Interviewer: The site on this fungal NAD(P)-binding domain-containing protein mixes greasy side chains, charged groups and loop backbone. How can one nanobody satisfy all three? The sequences are numbered sequentially, without an antibody numbering scheme.

Target: MRVLVIGGSGRIGQRVVKQLLGRGIEVRAIVRVTSSLPDTVSSDPKLAVVQASLLDMTVDDLATHVQDCDAVVCTLGHNMDYKNIPLLGIWASPRDLVTRATKMICDAIIKVKPVTPIRFVLLNTVGVMNPDGTDRHIRGKLENGLVTFMKTTVPPYADSVRSAEYISQQVGTNQTQWLEWSVVRPDGFIDGEVSEYTIEDSIRHPFYEAEKVTMSNIAHFMCELIESPAIWEKWKFKMPIIFDTNQPLKK

Starting nanobody: QVQLQESGGGLVQAGGSLRLSCAASGSNFIVLIFGWYRQAPGKEREFVAGIALDGRTLYADSVKGRFTISRDNDTVYLQMNSLKPEDTAVYYCAALVGDVDYGDSISSYWGQGTQVTVSS

Here is the predicted structure of the unmutated complex.
């Protein structure tokens, strides 16, 4: 089994790479800078590093890296440039980074036409609503208005929304011969080890009553989606919510 | 981890004013959106005001023209003028936070709340 990881230099991505290698899974990581991966994983013979900027690749280039993989994990996020905060915006990466990456990954898989469908796992956020609207009543009118404010004022949030809408609405189940997907939606990230976590179809409370999850638990579930046929069958074509089990629930 | 601490609540007569403050503390964070919410006894929590990093604001209709949200770095303020008994509630600070070193996570945090009581 080989997994392509995009965003492997980020906090969640580093944990995904480490856990995949620890499971005996071969990993190909596309990173902009080869030294961006931790020393604890960089010498593993199961890790292959491709130095490239995803934004400079063509779909054909990406397809060459996808063709021998069984799964793709995307944990890309936006970098901040806090030195320019007041007047110039703080985001160093393009506003559509994750959406563009999502489209490129899907297009590359479809171009490869793999004999067995490739599993695509996308990291997203609990702040993104269910595309079918099933959670609107839980989120309420106020949160729905806040979502509009966030889309215009927080570019990474808008990008997360657009990437999830693209994969769920435009890709959907139209390419199941070659491509299966799942979108993982954690809430607040915290440091910590793998522990007990819960997976749900939808939020239990409005996002302003946030639930926390360790980054190691997020990575663990993403690895379970890739390795376990039963877990994949349950969550393919869905957008599971993840949170740590032992948190106080808001009433 | 980010912590939010509200202050400035209290008892005030109708027509009076109060200024709430909320300070965010922690390491390697930036607050993208600050918000104020309130919850009166027996009622659901409701949005009051929000301010984005670029200075854009949003207000609930019930407080427009009376309340002003502002921010200075990691502190958000709510100036409440022309207070009415129906403004009586616990006021909560909320923050949508990004990580300075890794912009791939956006998390929400809440304060413990501060009581505002408006007597007639």
């Amino acid at each position: 089994m080989r997994v392509l990881v995009i965003g492997g230099s980020g906090r969640i991505g580093q944990r995904v790479v480490k856990q995949l290698l620890g499971r005996g899974i071969e990993v190909r990581a596309i990173v902009r800078v080869t030294s961006s991966l931790p020393d604890t994983v960089s010498s593993d013979p199961k890790l292959a590093v491709v130095q490239a900027s995803l934004l400079d690749m063509t779909v054909d280039d990406l397809a060459t890296h996808v063709q021998d993989c069984d799964a793709v994990v995307c944990t890309l996020g936006h970098n901040m440039d806090y030195k320019n905060i007041p007047l110039l915006g703080i985001w160093a990466s393009p506003r559509d980074l994750v959406t563009r990456a999502t489209k490129m990954i899907c297009d590359a898989i479809i171009k490869v036409k793999p004999v067995t469908p490739i599993r695509f796992v996308l990291l997203n956020t609990v702040g993104v609503m269910n595309p079918d609207g099933t959670d609107r009543h839980i989120r309420g009118k106020l949160e729905n208005g806040l979502v509009t404010f966030m889309k215009t004022t927080v570019p990474p949030y808008a990008d997360s929304v657009r990437s999830a809408e693209y994969i769920s609405q435009q890709v959907g189940t139209n390419q199941t011969q070659w491509l299966e997907w799942s979108v993982v939606r954690p809430d607040g990230f915290i440091d910590g080890e793998v522990s007990e976590y819960t997976i749900e179809d939808s939020i239990r409370h409005p996002f302003y009553e946030a639930e926390k999850v360790t980054m190691s638990n997020i990575a663990h579930f993403m690895c379970e989606l890739i390795e376990s046929p039963a877990i994949w069958e349950k969550w393919k074509f869905k957008m599971p919510i993840i949170f740590d089990t032992n948190q106080p629930l808001k009433k | 981890q980010v912590q939010l601490q509200e202050s400035g609540g209290g008892l005030v007569q109708a027509g009076g004013s109060l200024r709430l403050s909320c300070a965010a503390s922690g390491s390697n964070f930036i607050v993208l959106i600050f918000g104020w919410y309130r919850q009166a006894p027996g009622k659901e929590r409701e949005f009051v005001a929000g301010i984005a990093l670029d200075g854009r604001t949003l207000y609930a209709d019930s407080v427009k023209g009376r309340f002003t949200i502002s921010r200075d770095n990691d502190t958000v303020y709510l100036q409440m003028n022309s207070l009415k008994p129906e403004d009586t509630a616990v006021y909560y600070c909320a923050a949508l936070v990004g990580d300075v070193d890794y912009g791939d996570s956006i998390s929400s945090y809440w304060g413990q709340g501060t009581q505002v009581t408006v007597s007639s």

Designer: We can compare swaps in the binder against the template, the best design so far. All structures and binding effects here are computed predictions, not laboratory measurements.

Interviewer: The first round changes arginine 56 to isoleucine and aspartate 104 to proline. Arg56, in CDR2, hydrogen-bonds to the target's Thr152 backbone and rests against Thr153. Asp104, in CDR3, touches its Gly77 and pairs backbones with His78. Does predicted binding rise?

Designer: No, it falls, and no reliable pose emerges. Proline lacks a backbone NH and isoleucine's side chain cannot hydrogen-bond, but this round cannot separate their effects.

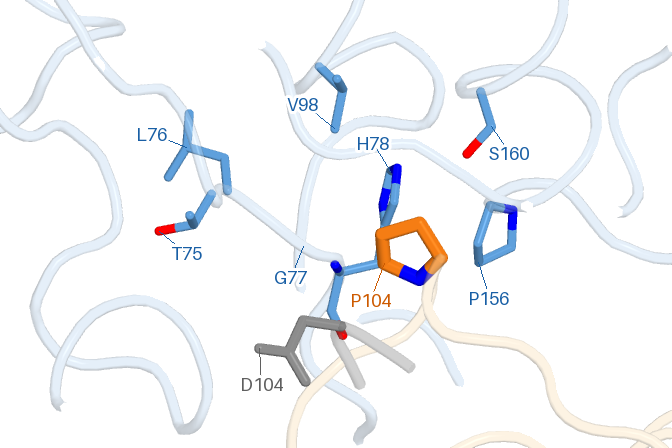
Aspartate 104 to proline, overlaid on the earlier pose near target Gly77 and His78, with the old side chain gray, the new orange and the target blue. Dashes in these pictures mark polar contacts in a single prediction; some don't hold up in repeat predictions, and the text doesn't count them.

Interviewer: Does serine 108 to asparagine give the target a stronger predicted partner? This CDR3 serine's backbone bonds to target Lys212.

Designer: No, an equivalent one. Asn108 bonds to target Asp187 instead, apparently an even trade of polar contacts. The template stays.

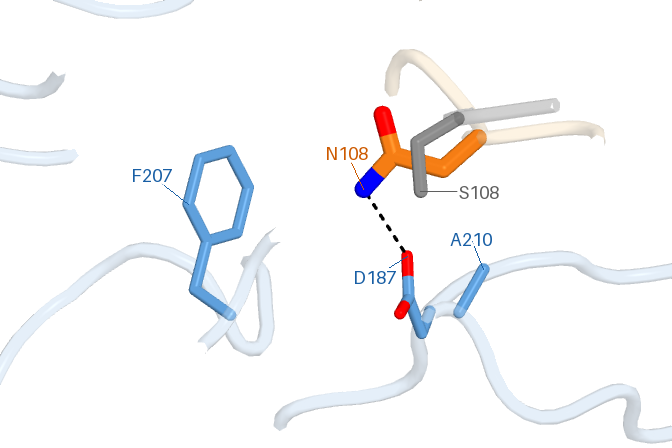
Serine 108 to asparagine, with target Asp187, Phe207 and Ala210.

Interviewer: Take arginine 56 to isoleucine alone, at the contact with target Thr152 and Thr153. Is the modelled binder weaker?

Designer: Yes, weaker, again without a trustworthy pose. This swap is enough to do harm, so the proline's effect remains unknown. A branched, greasy side chain may sit poorly beside these threonines.

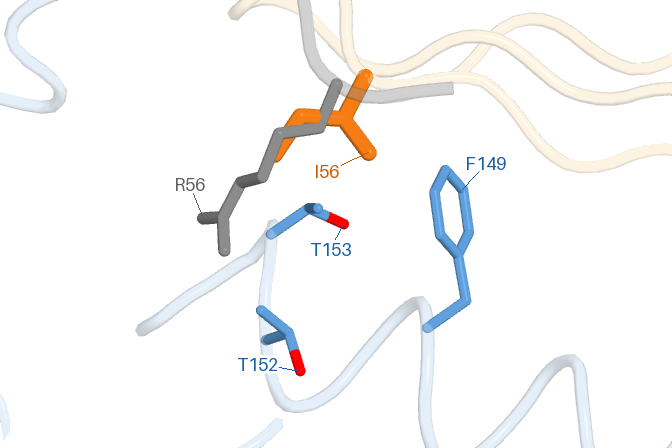
Arginine 56 to isoleucine, with target Phe149, Thr152 and Thr153.

Interviewer: In CDR3, Leu96 lies against target Met150. Does leucine 96 to valine improve predicted binding?

Designer: No, it's roughly neutral. Valine still reaches Met150, so the smaller hydrophobe seems adequate, but it isn't adopted.

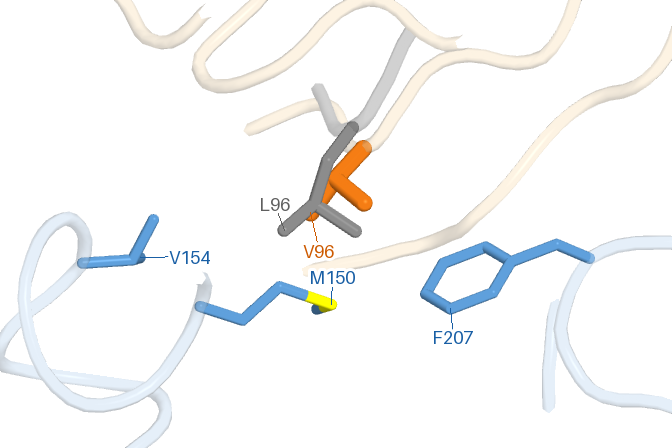
Leucine 96 to valine, with target Met150, Val154 and Phe207.

Interviewer: Does computed binding rise with serine 107 to isoleucine? This CDR3 serine only grazes target Asp187, Gly188 and Phe189.

Designer: No, it stays flat. Isoleucine just brushes Phe189, probably burying too little to matter. Elsewhere, binder Tyr102 gains target Gly10, while binder Trp110 loses its bond to the target's Tyr208 backbone.

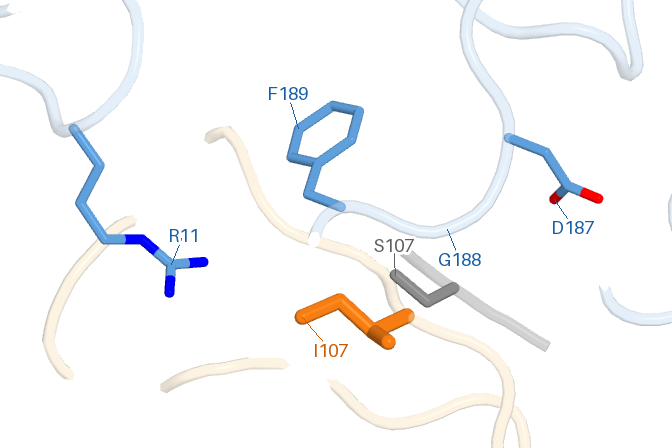
Serine 107 to isoleucine, with target Asp187, Gly188 and Phe189.

Interviewer: Now glycine 103 to serine with serine 108 to glycine, both in CDR3. Gly103 pairs backbones with target His78, and Ser108 bonds to target Lys212. Is a stronger partner expected?

Designer: Yes, a stronger one, and it becomes the template. Ser103 keeps the His78 bond and adds packing against target Trp91 and Pro156, while Gly108 pairs backbones with target Phe207. Filling space at one position and freeing the backbone at the other could both help, but neither is tested alone.

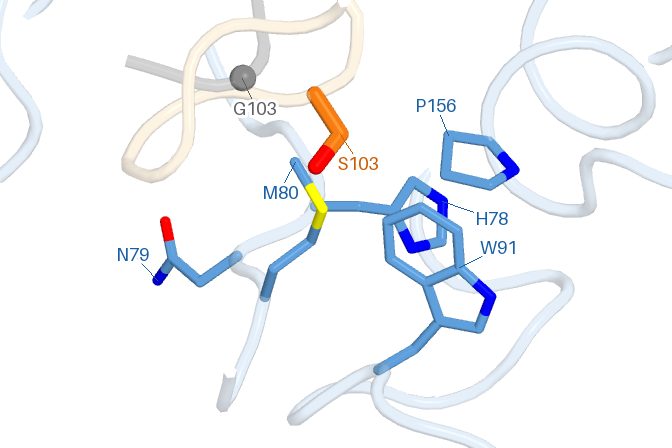
Glycine 103 to serine, with the old binder overlaid on the new pose near target His78, Trp91 and Pro156.

Interviewer: Gly98 in CDR3 has no lasting target contact. Does glycine 98 to tyrosine weaken predicted binding?

Designer: Yes. The tyrosine bonds to the target's Met80 backbone and leans on Met80 and Trp91, but the pose shifts. Binder Ile33 loses target Leu146, and binder Ala94 loses target Tyr208. Accommodating the ring seems to cost more than it earns.

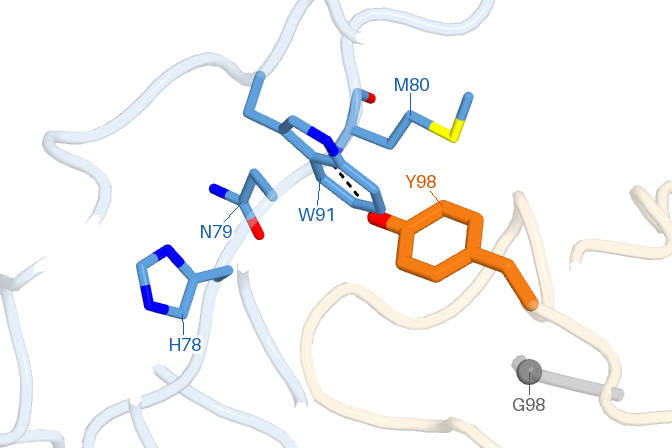
Glycine 98 to tyrosine, with target Met80 and Trp91.

Interviewer: Tyr102 in CDR3 nestles against target Gly77, Leu123 and Phe189. Does tyrosine 102 to isoleucine improve modelled binding?

Designer: No, it makes binding worse. Isoleucine touches target Arg11 and Phe189 but gives up Gly77 and Leu123, and binder Gly108 loses its backbone bond. The ring's reach probably matters here.

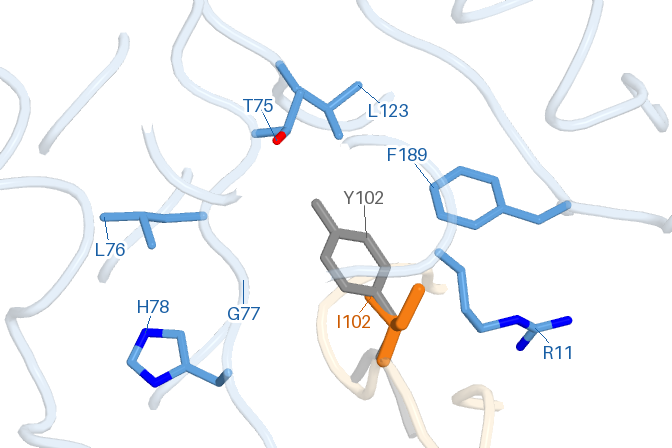
Tyrosine 102 to isoleucine, with target Arg11, Gly77, Leu123 and Phe189.

Interviewer: Ala52 in CDR2 sits against target Phe149 and Thr153. Does predicted binding rise after alanine 52 to isoleucine?

Designer: No, it falls. Ile52 keeps only Phe149, and binder Ile33 loses target Leu146 and Met150. The extra bulk may prop the binder away from this helix.

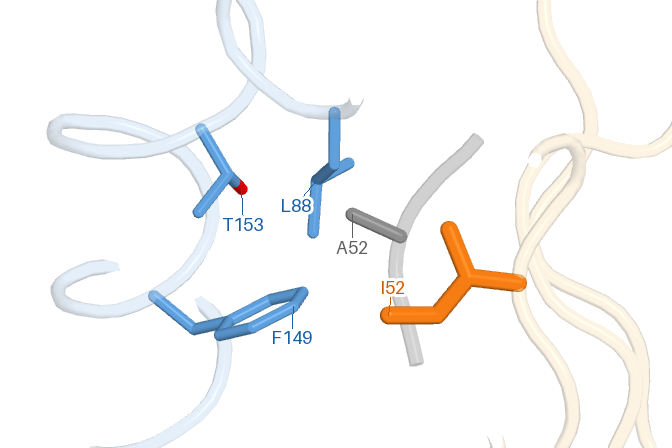
Alanine 52 to isoleucine, with target Phe149 and Thr153.

Interviewer: Would serine 103 to valine make a stronger partner in the model? The serine pairs backbones with target His78 and touches Trp91 and Pro156.

Designer: Yes, and valine joins the template. It preserves those contacts and adds packing on target His78, Asn79 and Met80. A small hydrophobe likely fills this largely nonpolar nook better than a hydroxyl does.

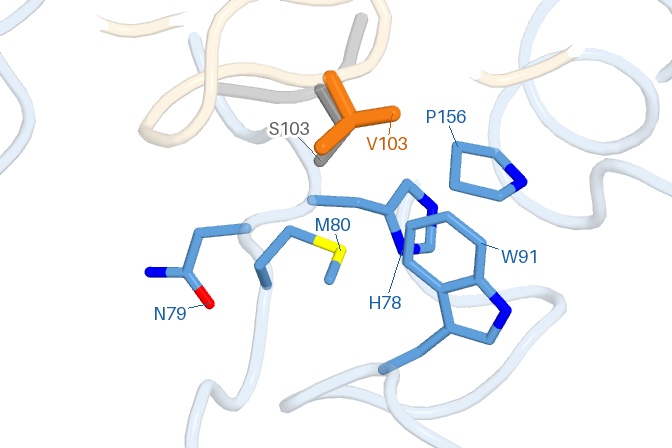
Serine 103 to valine, with target His78, Asn79, Met80, Trp91 and Pro156.

Interviewer: Leu58 in CDR2 rests on target Phe149. Is leucine 58 to phenylalanine expected to weaken the binder?

Designer: Yes, it comes out weaker. The new ring hardly meets Phe149, and the binder's framework residues Tyr37 and Arg45 lose target Leu142. The rigid ring presumably fits less well than leucine.

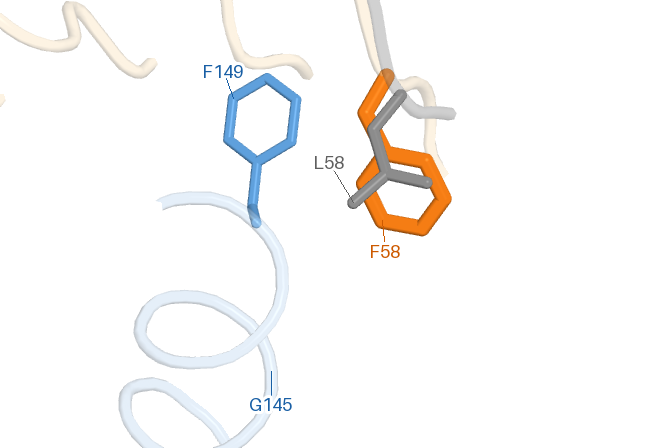
Leucine 58 to phenylalanine, with target Gly145 and Phe149.

Interviewer: Gly50, also in CDR2, scarcely reaches target Phe149. Does glycine 50 to methionine improve predicted binding?

Designer: Yes, and it is carried forward. Methionine settles against target Leu146 and Phe149, its flexible, greasy chain plausibly filling a gap. CDR3 contacts change too: binder Tyr109 gains a bond to target Lys212, and binder Gly108 loses its bond to target Phe207.

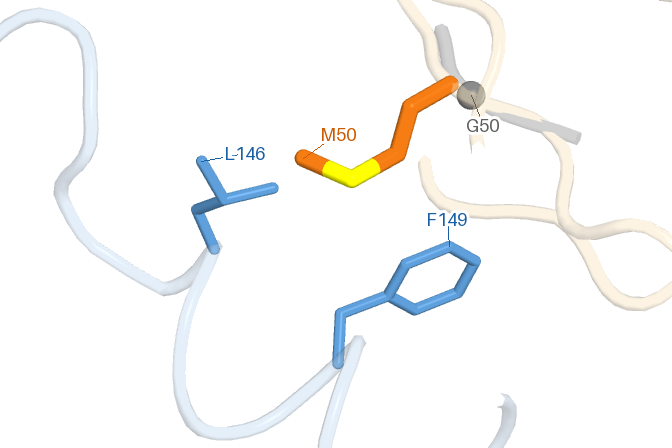
Glycine 50 to methionine, with target Leu146 and Phe149.

Interviewer: Asp101 in CDR3 skims target Arg11, His78 and Asn79. Does computed binding rise with aspartate 101 to glutamate?

Designer: No, it stays flat, so aspartate remains. The longer acid forms a salt bridge with Arg11, but the cost of stripping water from both charges may cancel the gain.

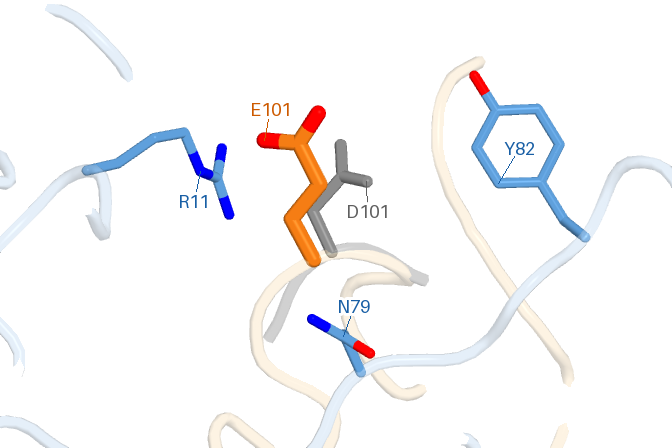
Aspartate 101 to glutamate, with target Arg11, Asn79 and Tyr82.

Interviewer: Gly108 now makes only glancing contact with target Phe207, Tyr208 and Ala210. Does glycine 108 to proline give a stronger predicted partner?

Designer: No, a weaker one. Proline presses against Tyr208 and Ala210, but other CDR3 residues lose contacts with target Leu123, Thr125 and Tyr208. Its rigid backbone may strain the loop.

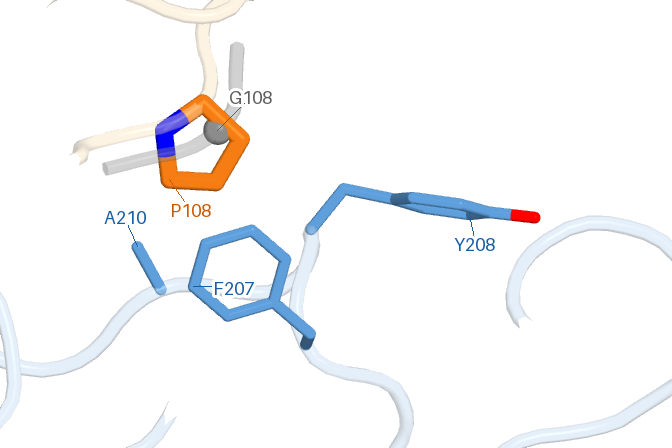
Glycine 108 to proline, with target Phe207, Tyr208 and Ala210.

Interviewer: This round combines leucine 96 to isoleucine, aspartate 104 to glutamine and tyrosine 109 to serine, all in CDR3. Leu96 touches target Leu146, Met150, Phe207 and Tyr208. Asp104 lies on target Gly77 and bonds to His78, Thr125 and Ser160, while Tyr109 bonds to target Lys212. Is the modelled binder weaker?

Designer: No, stronger, and all three enter the template. Ile96 keeps the same partners, and Ser109 gives up Lys212. Gln104 bonds to the target's Leu76 and His78 backbones and touches Pro156, while binder Asp101 gains a salt bridge to target Arg11. A longer, neutral amide may suit that stretch of backbone, but the credit belongs to the set.

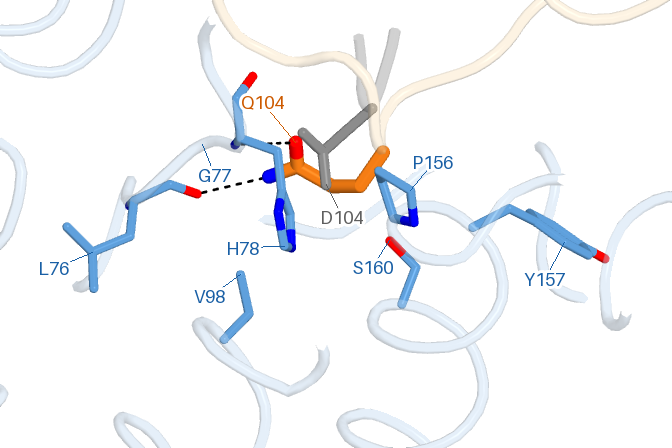
Aspartate 104 to glutamine, with target Leu76, Gly77, His78, Pro156 and Ser160.

Interviewer: Arg56 still bonds to the target's Thr152 backbone and touches Thr153. Does arginine 56 to serine improve predicted binding?

Designer: No, it's roughly neutral, and arginine stays. Serine touches target Phe149 instead, so the arginine's bond looks dispensable in this template. The earlier loss may reflect isoleucine's shape or greasiness, though the rest of the binder has changed since.

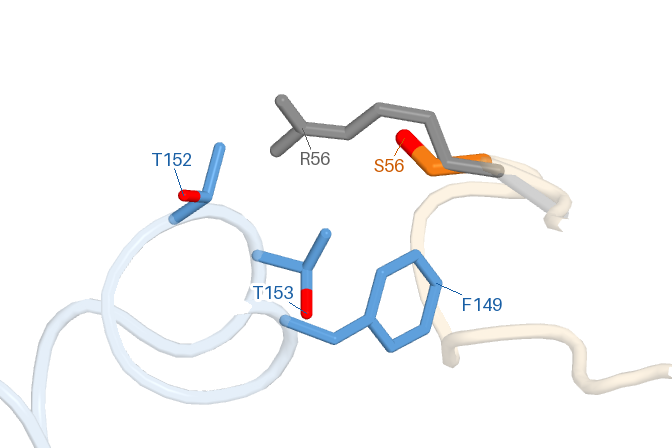
Arginine 56 to serine, with target Phe149, Thr152 and Thr153.

Interviewer: Which design comes out best overall?

Designer: The one carrying Met50, Ile96, Val103, Gln104, Gly108 and Ser109. It is predicted to bind far better than the start, with a confidently modelled interface.

Final nanobody: QVQLQESGGGLVQAGGSLRLSCAASGSNFIVLIFGWYRQAPGKEREFVAMIALDGRTLYADSVKGRFTISRDNDTVYLQMNSLKPEDTAVYYCAAIVGDVDYVQSISGSWGQGTQVTVSS

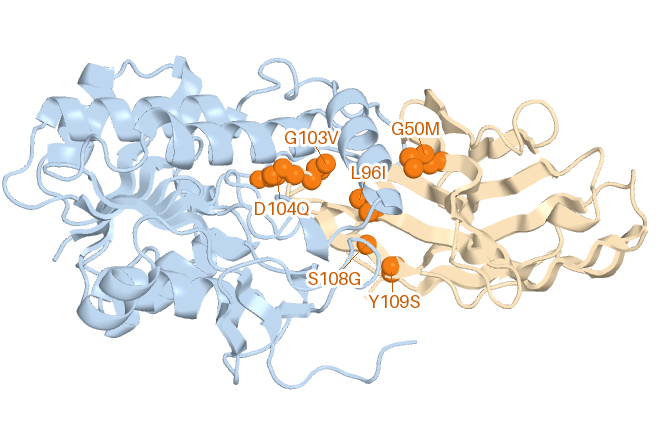
The final complex, with the target pale blue, the binder pale orange and the changed side chains as orange spheres.

Interviewer: So what does this target want from a binder?

Designer: The predictions favor well-fitted hydrophobes against its helical patch of Leu146, Phe149 and Met150: the binder's Ile33, a flexible Met50, a small Ala52, Leu58 and an aliphatic residue at 96. Binder Tyr37 and Trp110 hold target Tyr208.

In CDR3, they favor an aromatic at 102 reaching target Leu123 and Phe189, and a small hydrophobe at 103 that keeps the backbone bond to target His78. Gln104 and Gly108 bond to the target's backbone, though each arrived with other swaps. Binder acids at 99 and 101 meet target Arg11, with no gain from lengthening the one at 101.

They disfavor isoleucine at 52, 56 or 102, phenylalanine at 58, tyrosine at 98 and proline at 108. Added bulk appears to pay where it fills a gap without dislodging the contacts already there.